# Antibody mutations at an acidic site on an SMI1 / KNR4 family protein

An aspartate, the first of an adjacent pair in a loop, marked the site studied on this SMI1 / KNR4 family protein from Planctomycetia. The binder was an antibody Fv, numbered here sequentially along each chain. All structures and outcomes came from computational predictions of the interface, and none was measured.

Target: MAGELEILKQLVPPPEEPVCPDGDWRAIEAQLGIEFPGDYKRFIADYGSGSLQSFLHIWNYLTLPAEQDPKEIIQQITAEYEYDQAAGYEIDFVAYPEPGGLIPFASTDDGNYLNWRTAGAPDDWSVVAYDCGSGQLICAESVGMVACLCRLVQQENPFGNAFCNVDSFSPPITYRP

Starting antibody: VH: EVQLVQSGAEVKKPGASVKVSCKASGYYFTLFLMHWVRQAPGQGLEWMGRINALSEATNYAQKFQGRVTMTRDTSISTAYMELSRLRSDDTAVYYCARWKFDYWGQGTLVTVSS VL: QSVLTQPPSVSEAPRQRVTISCSGSSSNIGSFYFHWYQQLPGKAPKLLIYYNNKRTAGVSDRFSGSKSGTSASLAISGLQSEDEADYYCAASERNNRYVVFGGGTKLTVL

Computed backbone of the complex, before any changes:
């Protein structure tokens, strides 16, 4: 976890002035009834709100617009996954707030989403991609958000042949606030 | 409850531009992509491109590259499609459609005639 | 950049069954699912069947979708006059980077 963030920082320098890198984590966590993974909070602390390659947009839960309910954000996205009975890499869908329920944390310009599968302790949560072209939920081959980002920026798809085209992460790699 | 409401019909001359709007309601506008699709009279559906309402990033079909511009205004939950250098074969009904094409606007007829 | 091919028209008598085909290529098979849209005269298209065979809420079980190899089929049983419409298949390509529609099939109920 901590070592993976240091690797990521070598591959993608953090912004000099991160946008909204801290805030009241306890307030949003109480509102959602969860604790976020430590790698996510450390990532936000170093990088702030922003996007990899102007393509993969990381959601900063500290910065939600006042008119947007975070539970409703989760529901509006994940309600669309309920149709996901595709063969292959599909995993069973579980609705937040049930244990194992999905919480989105990123989206792409191709209409796909990354989620935590909230089973077990937050630092052990797996990453699940929603691929809207196939309707599949695909569990990453590695654990944790930062590990998945490290693989993506090295053009190694942790979701097999789904979720994204690795050419979206062609060097130079940038993170823009 | 999700609704996409488009601007009214337009009549344009060749060489002009048209800008069609699509106002979204019933969901948080920035969570999902918005597509634009057109349909010439008596013809099938033709995908023009899409915009990410969060980032404003776009991807256009090759046929329209250089003539189409898609934008949005998050303060009013509205997407826009502008098509320039209009030709008579751009006469069509233009639709917006959300993300997986689960919701469609009512369509906007654009007529290009001399 | 797949091409999705549909017959331009089909017709059948009331209360009968009709099938509308949609052919893709091997380049979009496996990772891409087919979707079906109904467009009633003068209306916007409406999602009818998604991910090959799942019906949108409120769609009658007279409508069914299936996939075989590089082809998809929409079947409509118990034909009614209100089923007269254009029917389009669609798929995404390159992990949803592009969207492709079929040419459409006009259904006439005689």
């Amino acid at each position: 976890m901590a070592g993976e963030l240091e690797i990521l920082k070598q591959l993608v320098p953090p912004p000099e002035e991160p946008v909204c890198p801290d805030g009241d984590w306890r307030a949003i966590e109480a509102q959602l009834g969860i604790e976020f993974p430590g790698d996510y909070k450390r990532f936000i602390a170093d990088y702030g709100s922003g996007s990899l390659q102007s393509f993969l947009h990381i959601w900063n839960y500290l910065t939600l617009p006042a008119e947007q309910d975070p539970k409703e954000i989760i529901q509006q996205i994940t309600a669309e996954y309920e149709y996901d009975q595709a063969a292959g890499y599909e995993i069973d869908f579980v609705a937040y707030p049930e244990p194992g329920g999905l919480i989105p944390f990123a989206s792409t310009d191709d209409g796909n989403y990354l989620n935590w599968r909230t089973a077990g302790a937050p630092d052990d949560w797996s990453v699940v991609a929603y691929d809207c072209g196939s309707g599949q939920l695909i569990c990453a081959e590695s654990v944790g958000m930062v590990a998945c980002l490290c693989r993506l920026v090295q053009q190694e798809n942790p979701f097999g042949n789904a979720f994204c085209n690795v050419d979206s992460f062609s060097p130079p790699i940038t993170y823009r606030p | 409850e999700v609704q996409l409401v488009q601007s009214g019909a337009e009549v344009k001359k060749p060489g002009a531009s048209v800008k069609v709007s699509c106002k979204a309601s019933g969901y948080y506008f920035t969570l999902f992509l918005m597509h634009w699709v057109r349909q010439a009279p008596g013809q099938g559906l033709e995908w023009m491109g899409r915009i990410n309402a969060l980032s404003e990033a776009t991807n256009y079909a090759q046929k329209f590259q250089g003539r189409v511009t898609m934008t949005r205004d998050t303060s009013i939950s509205t997407a826009y499609m502008e098509l320039s250098r209009l030709r008579s074969d751009d006469t069509a009904v233009y639709y917006c459609a959300r993300w997986k094409f689960d919701y469609w606007g009512q369509g906007t007829l654009v007529t290009v005639s001399s | 950049q797949s091409v999705l091919t549909q017959p331009p028209s089909v017709s059948e008598a009331p209360r009968q069954r009709v099938t509308i085909s949609c052919s893709g290529s091997s380049s979009n098979i496996g990772s891409f699912y087919f979707h079906w849209y109904q467009q009633l005269p003068g209306k916007a298209p409406k999602l009818l069947i998604y991910y090959n065979n799942k019906r949108t809420a409120g769609v009658s079980d007279r409508f069914s979708g299936s996939k075989s190899g590089t082809s998809a089929s929409l079947a409509i049983s118990g034909l009614q006059s209100e089923d007269e419409a254009d029917y389009y298949c669609a798929a995404s390509e390159r992990n949803n980077r592009y969207v492709v529609f079929g040419g459409g099939t006009k259904l006439t109920v005689l």

Heavy-chain CDR-H2 faced that aspartate, target Asp109, while CDR-H1 lay against the helix carrying Ile73, Gln76 and Ile77. Each variant was made from and compared with the reference, the best design up to that point.

## Heavy-chain p.Ser55Thr + light-chain p.Asn96Asp

Adding these mutations was predicted to weaken binding. In CDR-H2, Thr55 kept the serine's contact with target His57 but lost its hydrogen bond to Asp109. In CDR-L3, Asp96 lost the bond to the target Asp110 backbone, plausibly because a carboxylate cannot donate as an amide does.

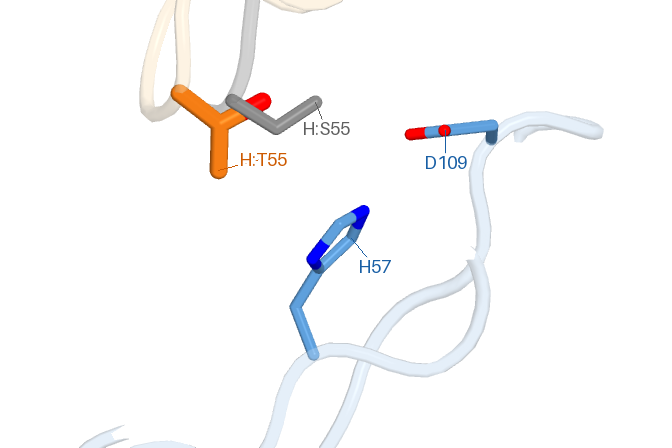
Heavy-chain p.Ser55Thr near target His57 and Asp109, with the old side chain gray, the new one orange and target residues blue. In every panel, a dashed line is a polar contact in that particular model; some don't hold up in repeat predictions, and the text doesn't count them.

## Heavy-chain p.Tyr28Phe + p.Ala53Pro + p.Trp99Gln + light-chain p.Asn53Asp

This set made the modelled antibody bind more tightly and became the reference. In CDR-H3, Gln99 replaced the tryptophan's broad packing with hydrogen bonds to target Glu80 and Tyr113. Phe28 kept its helix packing without the hydroxyl that had bonded to the target Asp69 backbone. Neither Pro53 nor Asp53 made steady contact, and no single mutation could be credited.

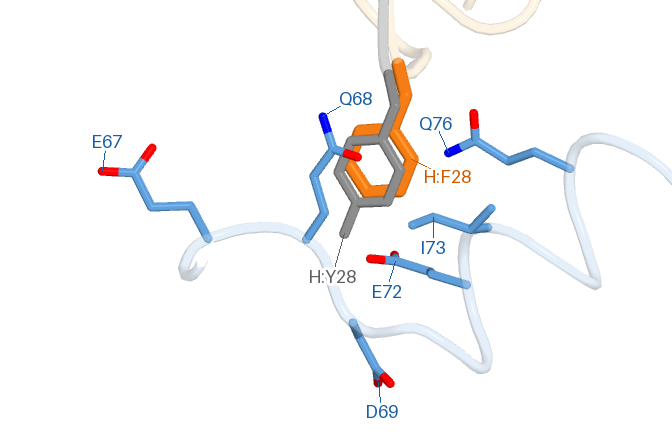
Heavy-chain p.Tyr28Phe near target Gln68, Asp69, Glu72, Ile73 and Gln76.

## Light-chain p.Gly30Glu + p.Phe32Tyr + p.Asn95Tyr + p.Asn96Gly

Predicted affinity stayed level with the reference. Tyr95 added packing on target Ala162, whereas Gly96 gave up the bond to the Asp110 backbone. These effects may have cancelled or both been small. The CDR-L1 positions remained without steady contact.

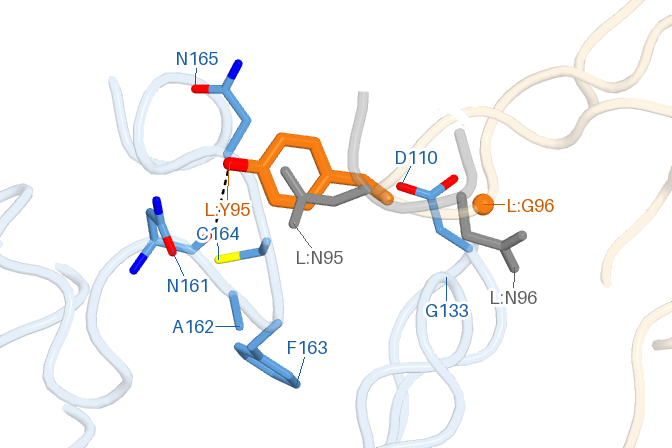
Light-chain p.Asn95Tyr + p.Asn96Gly near target Asp110, Ala162 and Cys164.

## Heavy-chain p.Phe28Met + p.Gln99Met

The computed effect was neutral. Met28 still lay against the target helix but no longer reached Gln68. Met99 kept contact with target Cys132 while losing the glutamine's hydrogen bonds, suggesting that those bonds were dispensable.

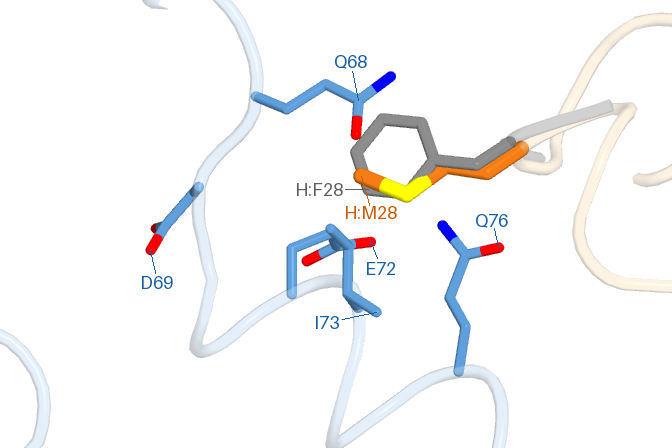
Heavy-chain p.Phe28Met near target Gln68, Glu72, Ile73 and Gln76.

## Heavy-chain p.Phe32His + p.Asn52His

This variant reduced predicted binding. The smaller, more polar His32 retained contact with target Glu80 but lost Gln76 and Ile77. His52 touched target Asp109 without the asparagine's hydrogen bond. Either loss could have contributed.

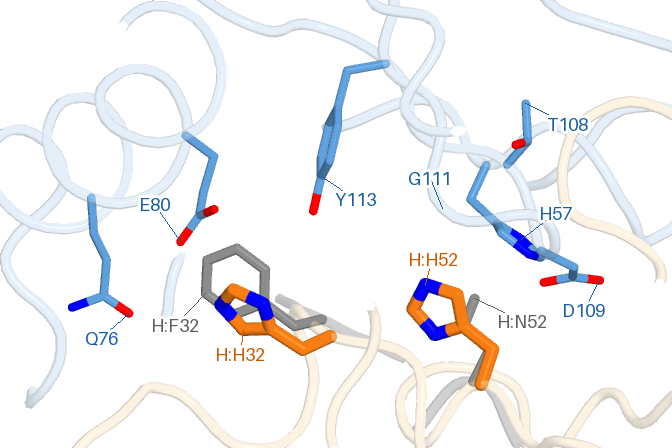
Heavy-chain p.Phe32His + p.Asn52His near target Gln76, Glu80 and Asp109.

## Heavy-chain p.Asp102Gln + light-chain p.Ile29Phe

Adding this pair was predicted to tighten binding, and it was carried forward. Gln102 in CDR-H3 only grazed target Glu80 and Tyr83, and Phe29 in CDR-L1 made no steady contact, like both residues they replaced. Contacts thus did not explain the gain. Relief of repulsion was possible, since Asp102 had sat near Glu80 in the starting model.

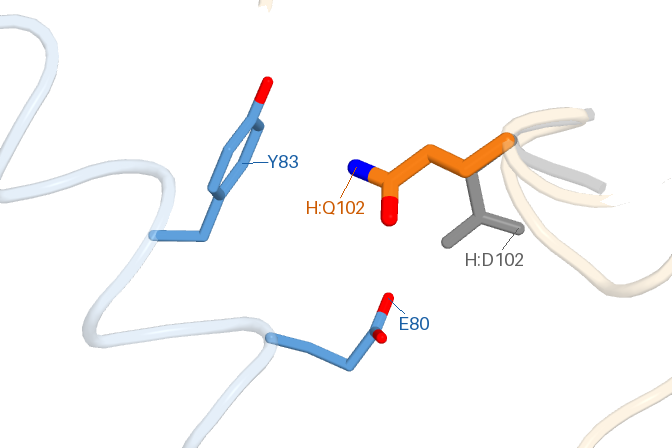
Heavy-chain p.Asp102Gln near target Glu80 and Tyr83.

## Heavy-chain p.Leu33His + p.Arg50Tyr + p.Leu54Thr + light-chain p.Asn95Ser

With these mutations the modelled antibody held the target less tightly. His33 and Tyr50 both bonded to the target Asp109 backbone, but the arginine's salt bridge to Asp110 disappeared. Thr54 lost target His57, and Ser95 lost hydrogen bonds to target Asp131, Phe163 and Cys164. The new bonds apparently did not compensate.

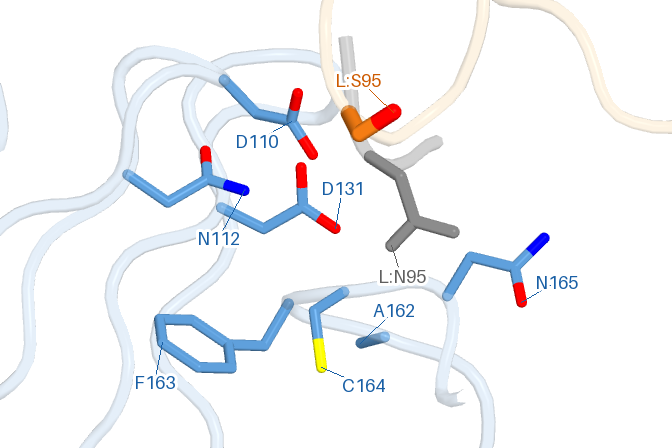
Light-chain p.Asn95Ser near target Asp110, Asp131, Phe163 and Cys164.

## Heavy-chain p.Phe28Tyr + light-chain p.Ser92Asn + p.Asn95Asp + p.Arg97Ser

Predicted affinity did not depart from the reference. Tyr28 restored the bond to the target Asp69 backbone. In CDR-L3, Asn92 lost the bond to target Gly133, Asp95 lost the asparagine's hydrogen bonds, and Ser97 shed already marginal contacts. That loop's polar contacts therefore seemed to contribute little, unless Tyr28 offset their loss.

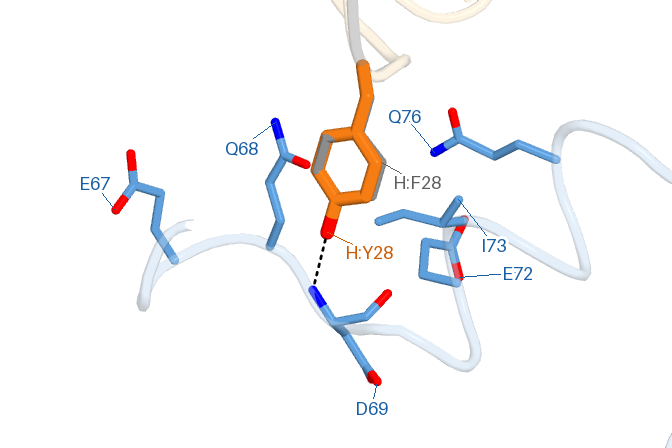
Heavy-chain p.Phe28Tyr near target Asp69, Ile73 and Gln76.

## Heavy-chain p.Phe32Val + p.Leu54Phe + p.Ala57Val + light-chain p.Arg94His

The computed effect was strongly unfavorable. Val32, like histidine before it, lost target Gln76 and Ile77, and neighboring CDR-H1 residues lost Gln68 and Ile73. Phe54 and Val57 kept their target partners, His57 and Asp109, while His94 gained bonds to target Asp131 and Gly133. Loosened helix packing was a plausible cause, although it was not isolated.

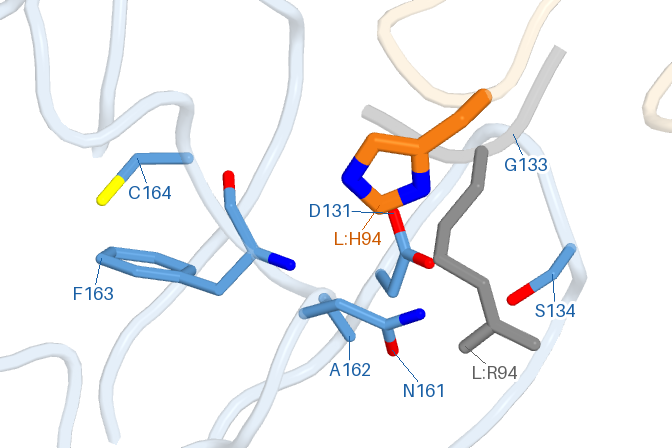
Light-chain p.Arg94His near target Asp131, Gly133 and Ala162.

## Heavy-chain p.Leu31Pro + p.Asn52Gln + p.Arg98Gly + light-chain p.Asn95Asp

This variant sharply reduced predicted binding, and the antibody shifted on the target. Pro31 touched target Trp59 in place of the leucine's helix packing and backbone bond to Tyr113. Gln52 lost the bond to target Asp109, and Gly98 removed a salt bridge to Glu80. Asp95 had been tolerated earlier, which pointed to the heavy-chain mutations.

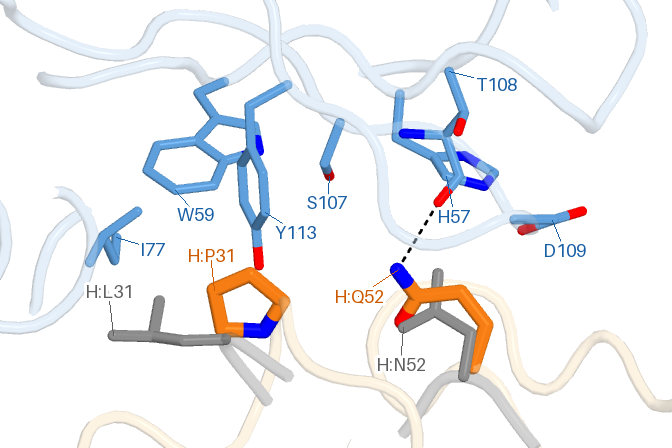
Heavy-chain p.Leu31Pro + p.Asn52Gln near target Trp59, Ile77, Asp109 and Tyr113.

## Light-chain p.Asn95Thr + p.Asn96Gly

Adding these mutations made essentially no predicted difference. Thr95 exchanged the asparagine's hydrogen bonds for a backbone bond to target Asn112, and Gly96 only brushed the target. Neither CDR-L3 amide appeared essential.

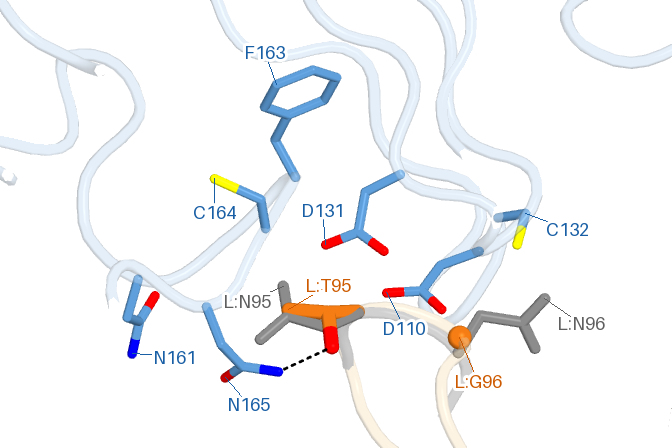
Light-chain p.Asn95Thr + p.Asn96Gly near target Asp110, Phe163 and Cys164.

## Heavy-chain p.Tyr27Gln + p.Leu54Val

The modelled antibody bound less tightly with this pair. Gln27 grazed target Gln76 as the tyrosine had, and Val54 still touched target His57, so direct contacts explained little. An indirect effect was possible, because heavy-chain Arg98 lost its salt bridge to target Glu80.

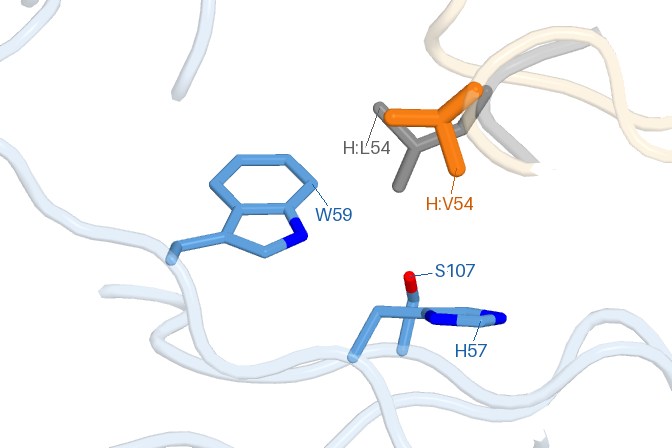
Heavy-chain p.Leu54Val near target His57, Trp59 and Ser107.

## Heavy-chain p.Asn52Thr + light-chain p.Tyr50His

Predicted affinity matched the reference. Thr52 still hydrogen-bonded to target Asp109, now through that residue's backbone, and framework His50 preserved the ring contact with target Tyr83. Each replacement apparently filled its predecessor's role.

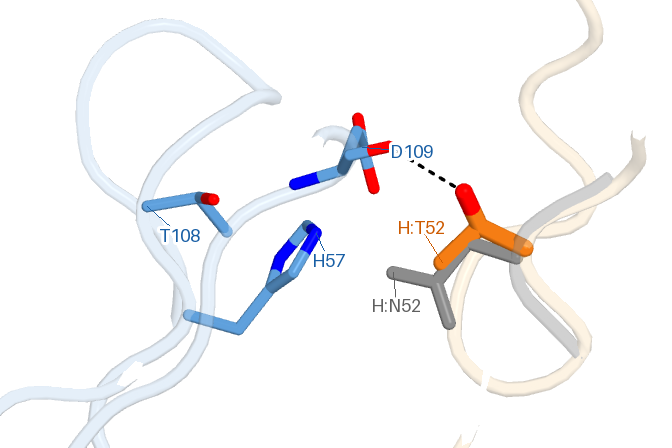
Heavy-chain p.Asn52Thr near target His57, Thr108 and Asp109.

## Heavy-chain p.Asn52Asp + p.Ala57Ser

The computed effect was markedly unfavorable. Asp52 replaced a hydrogen bond to target Asp109 with a nearby like charge. Ser57 gained its own bond to Asp109, but repulsion between the carboxylates probably outweighed it.

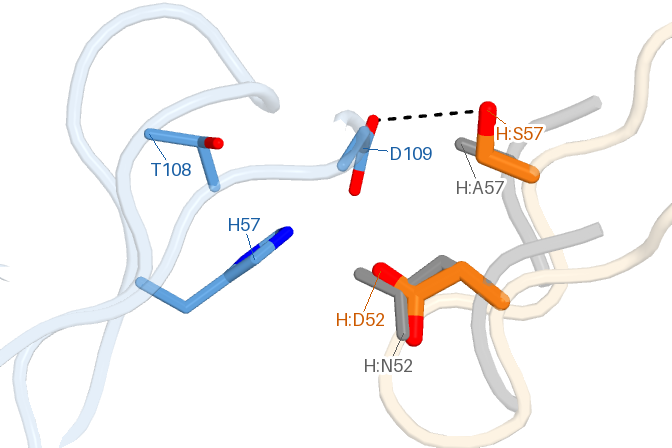
Heavy-chain p.Asn52Asp + p.Ala57Ser near target His57, Thr108 and Asp109.

## Resulting design and site preferences

The best predicted binder carried heavy-chain p.Tyr28Phe + p.Ala53Pro + p.Trp99Gln + p.Asp102Gln and light-chain p.Ile29Phe + p.Asn53Asp. Its interface was modelled with confidence.

Final antibody: VH: EVQLVQSGAEVKKPGASVKVSCKASGYFFTLFLMHWVRQAPGQGLEWMGRINPLSEATNYAQKFQGRVTMTRDTSISTAYMELSRLRSDDTAVYYCARQKFQYWGQGTLVTVSS VL: QSVLTQPPSVSEAPRQRVTISCSGSSSNFGSFYFHWYQQLPGKAPKLLIYYNDKRTAGVSDRFSGSKSGTSASLAISGLQSEDEADYYCAASERNNRYVVFGGGTKLTVL

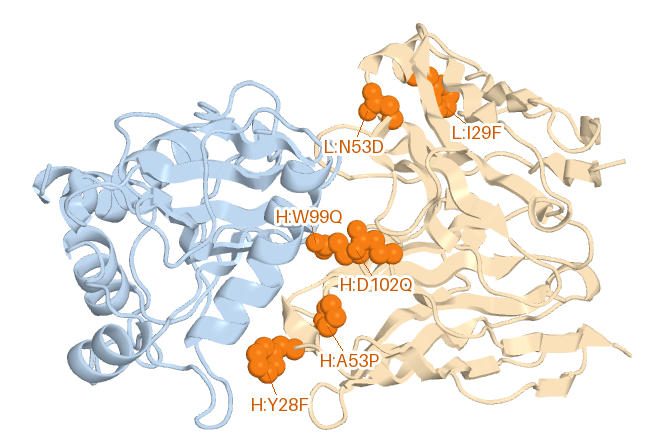
The final complex, with the target pale blue, the antibody pale orange and side chains differing from the start as orange spheres.

Although mutations were always tested in groups, the predictions favored an interface carried mainly by the heavy chain. Target Asp109 was best met by a small, neutral hydrogen-bond donor, Asn or Thr, at heavy-chain position 52, supported by Ser55. The target helix suited hydrophobic heavy-chain Leu31 and Phe32, with Phe, Tyr or Met tolerated at position 28. Positive charge was favored at heavy-chain Arg50, opposite target Asp110, and at Arg98, opposite Glu80. Heavy-chain Lys100, never varied, paired with target Glu80 and Asp84. Every variant replacing heavy-chain Leu54, beside target His57, fared worse, whereas light-chain position 95 accepted varied side chains.

The predictions disfavored proline at heavy-chain position 31, smaller residues at position 32, loss of the heavy-chain salt bridges and, most clearly, a negative charge facing target Asp109.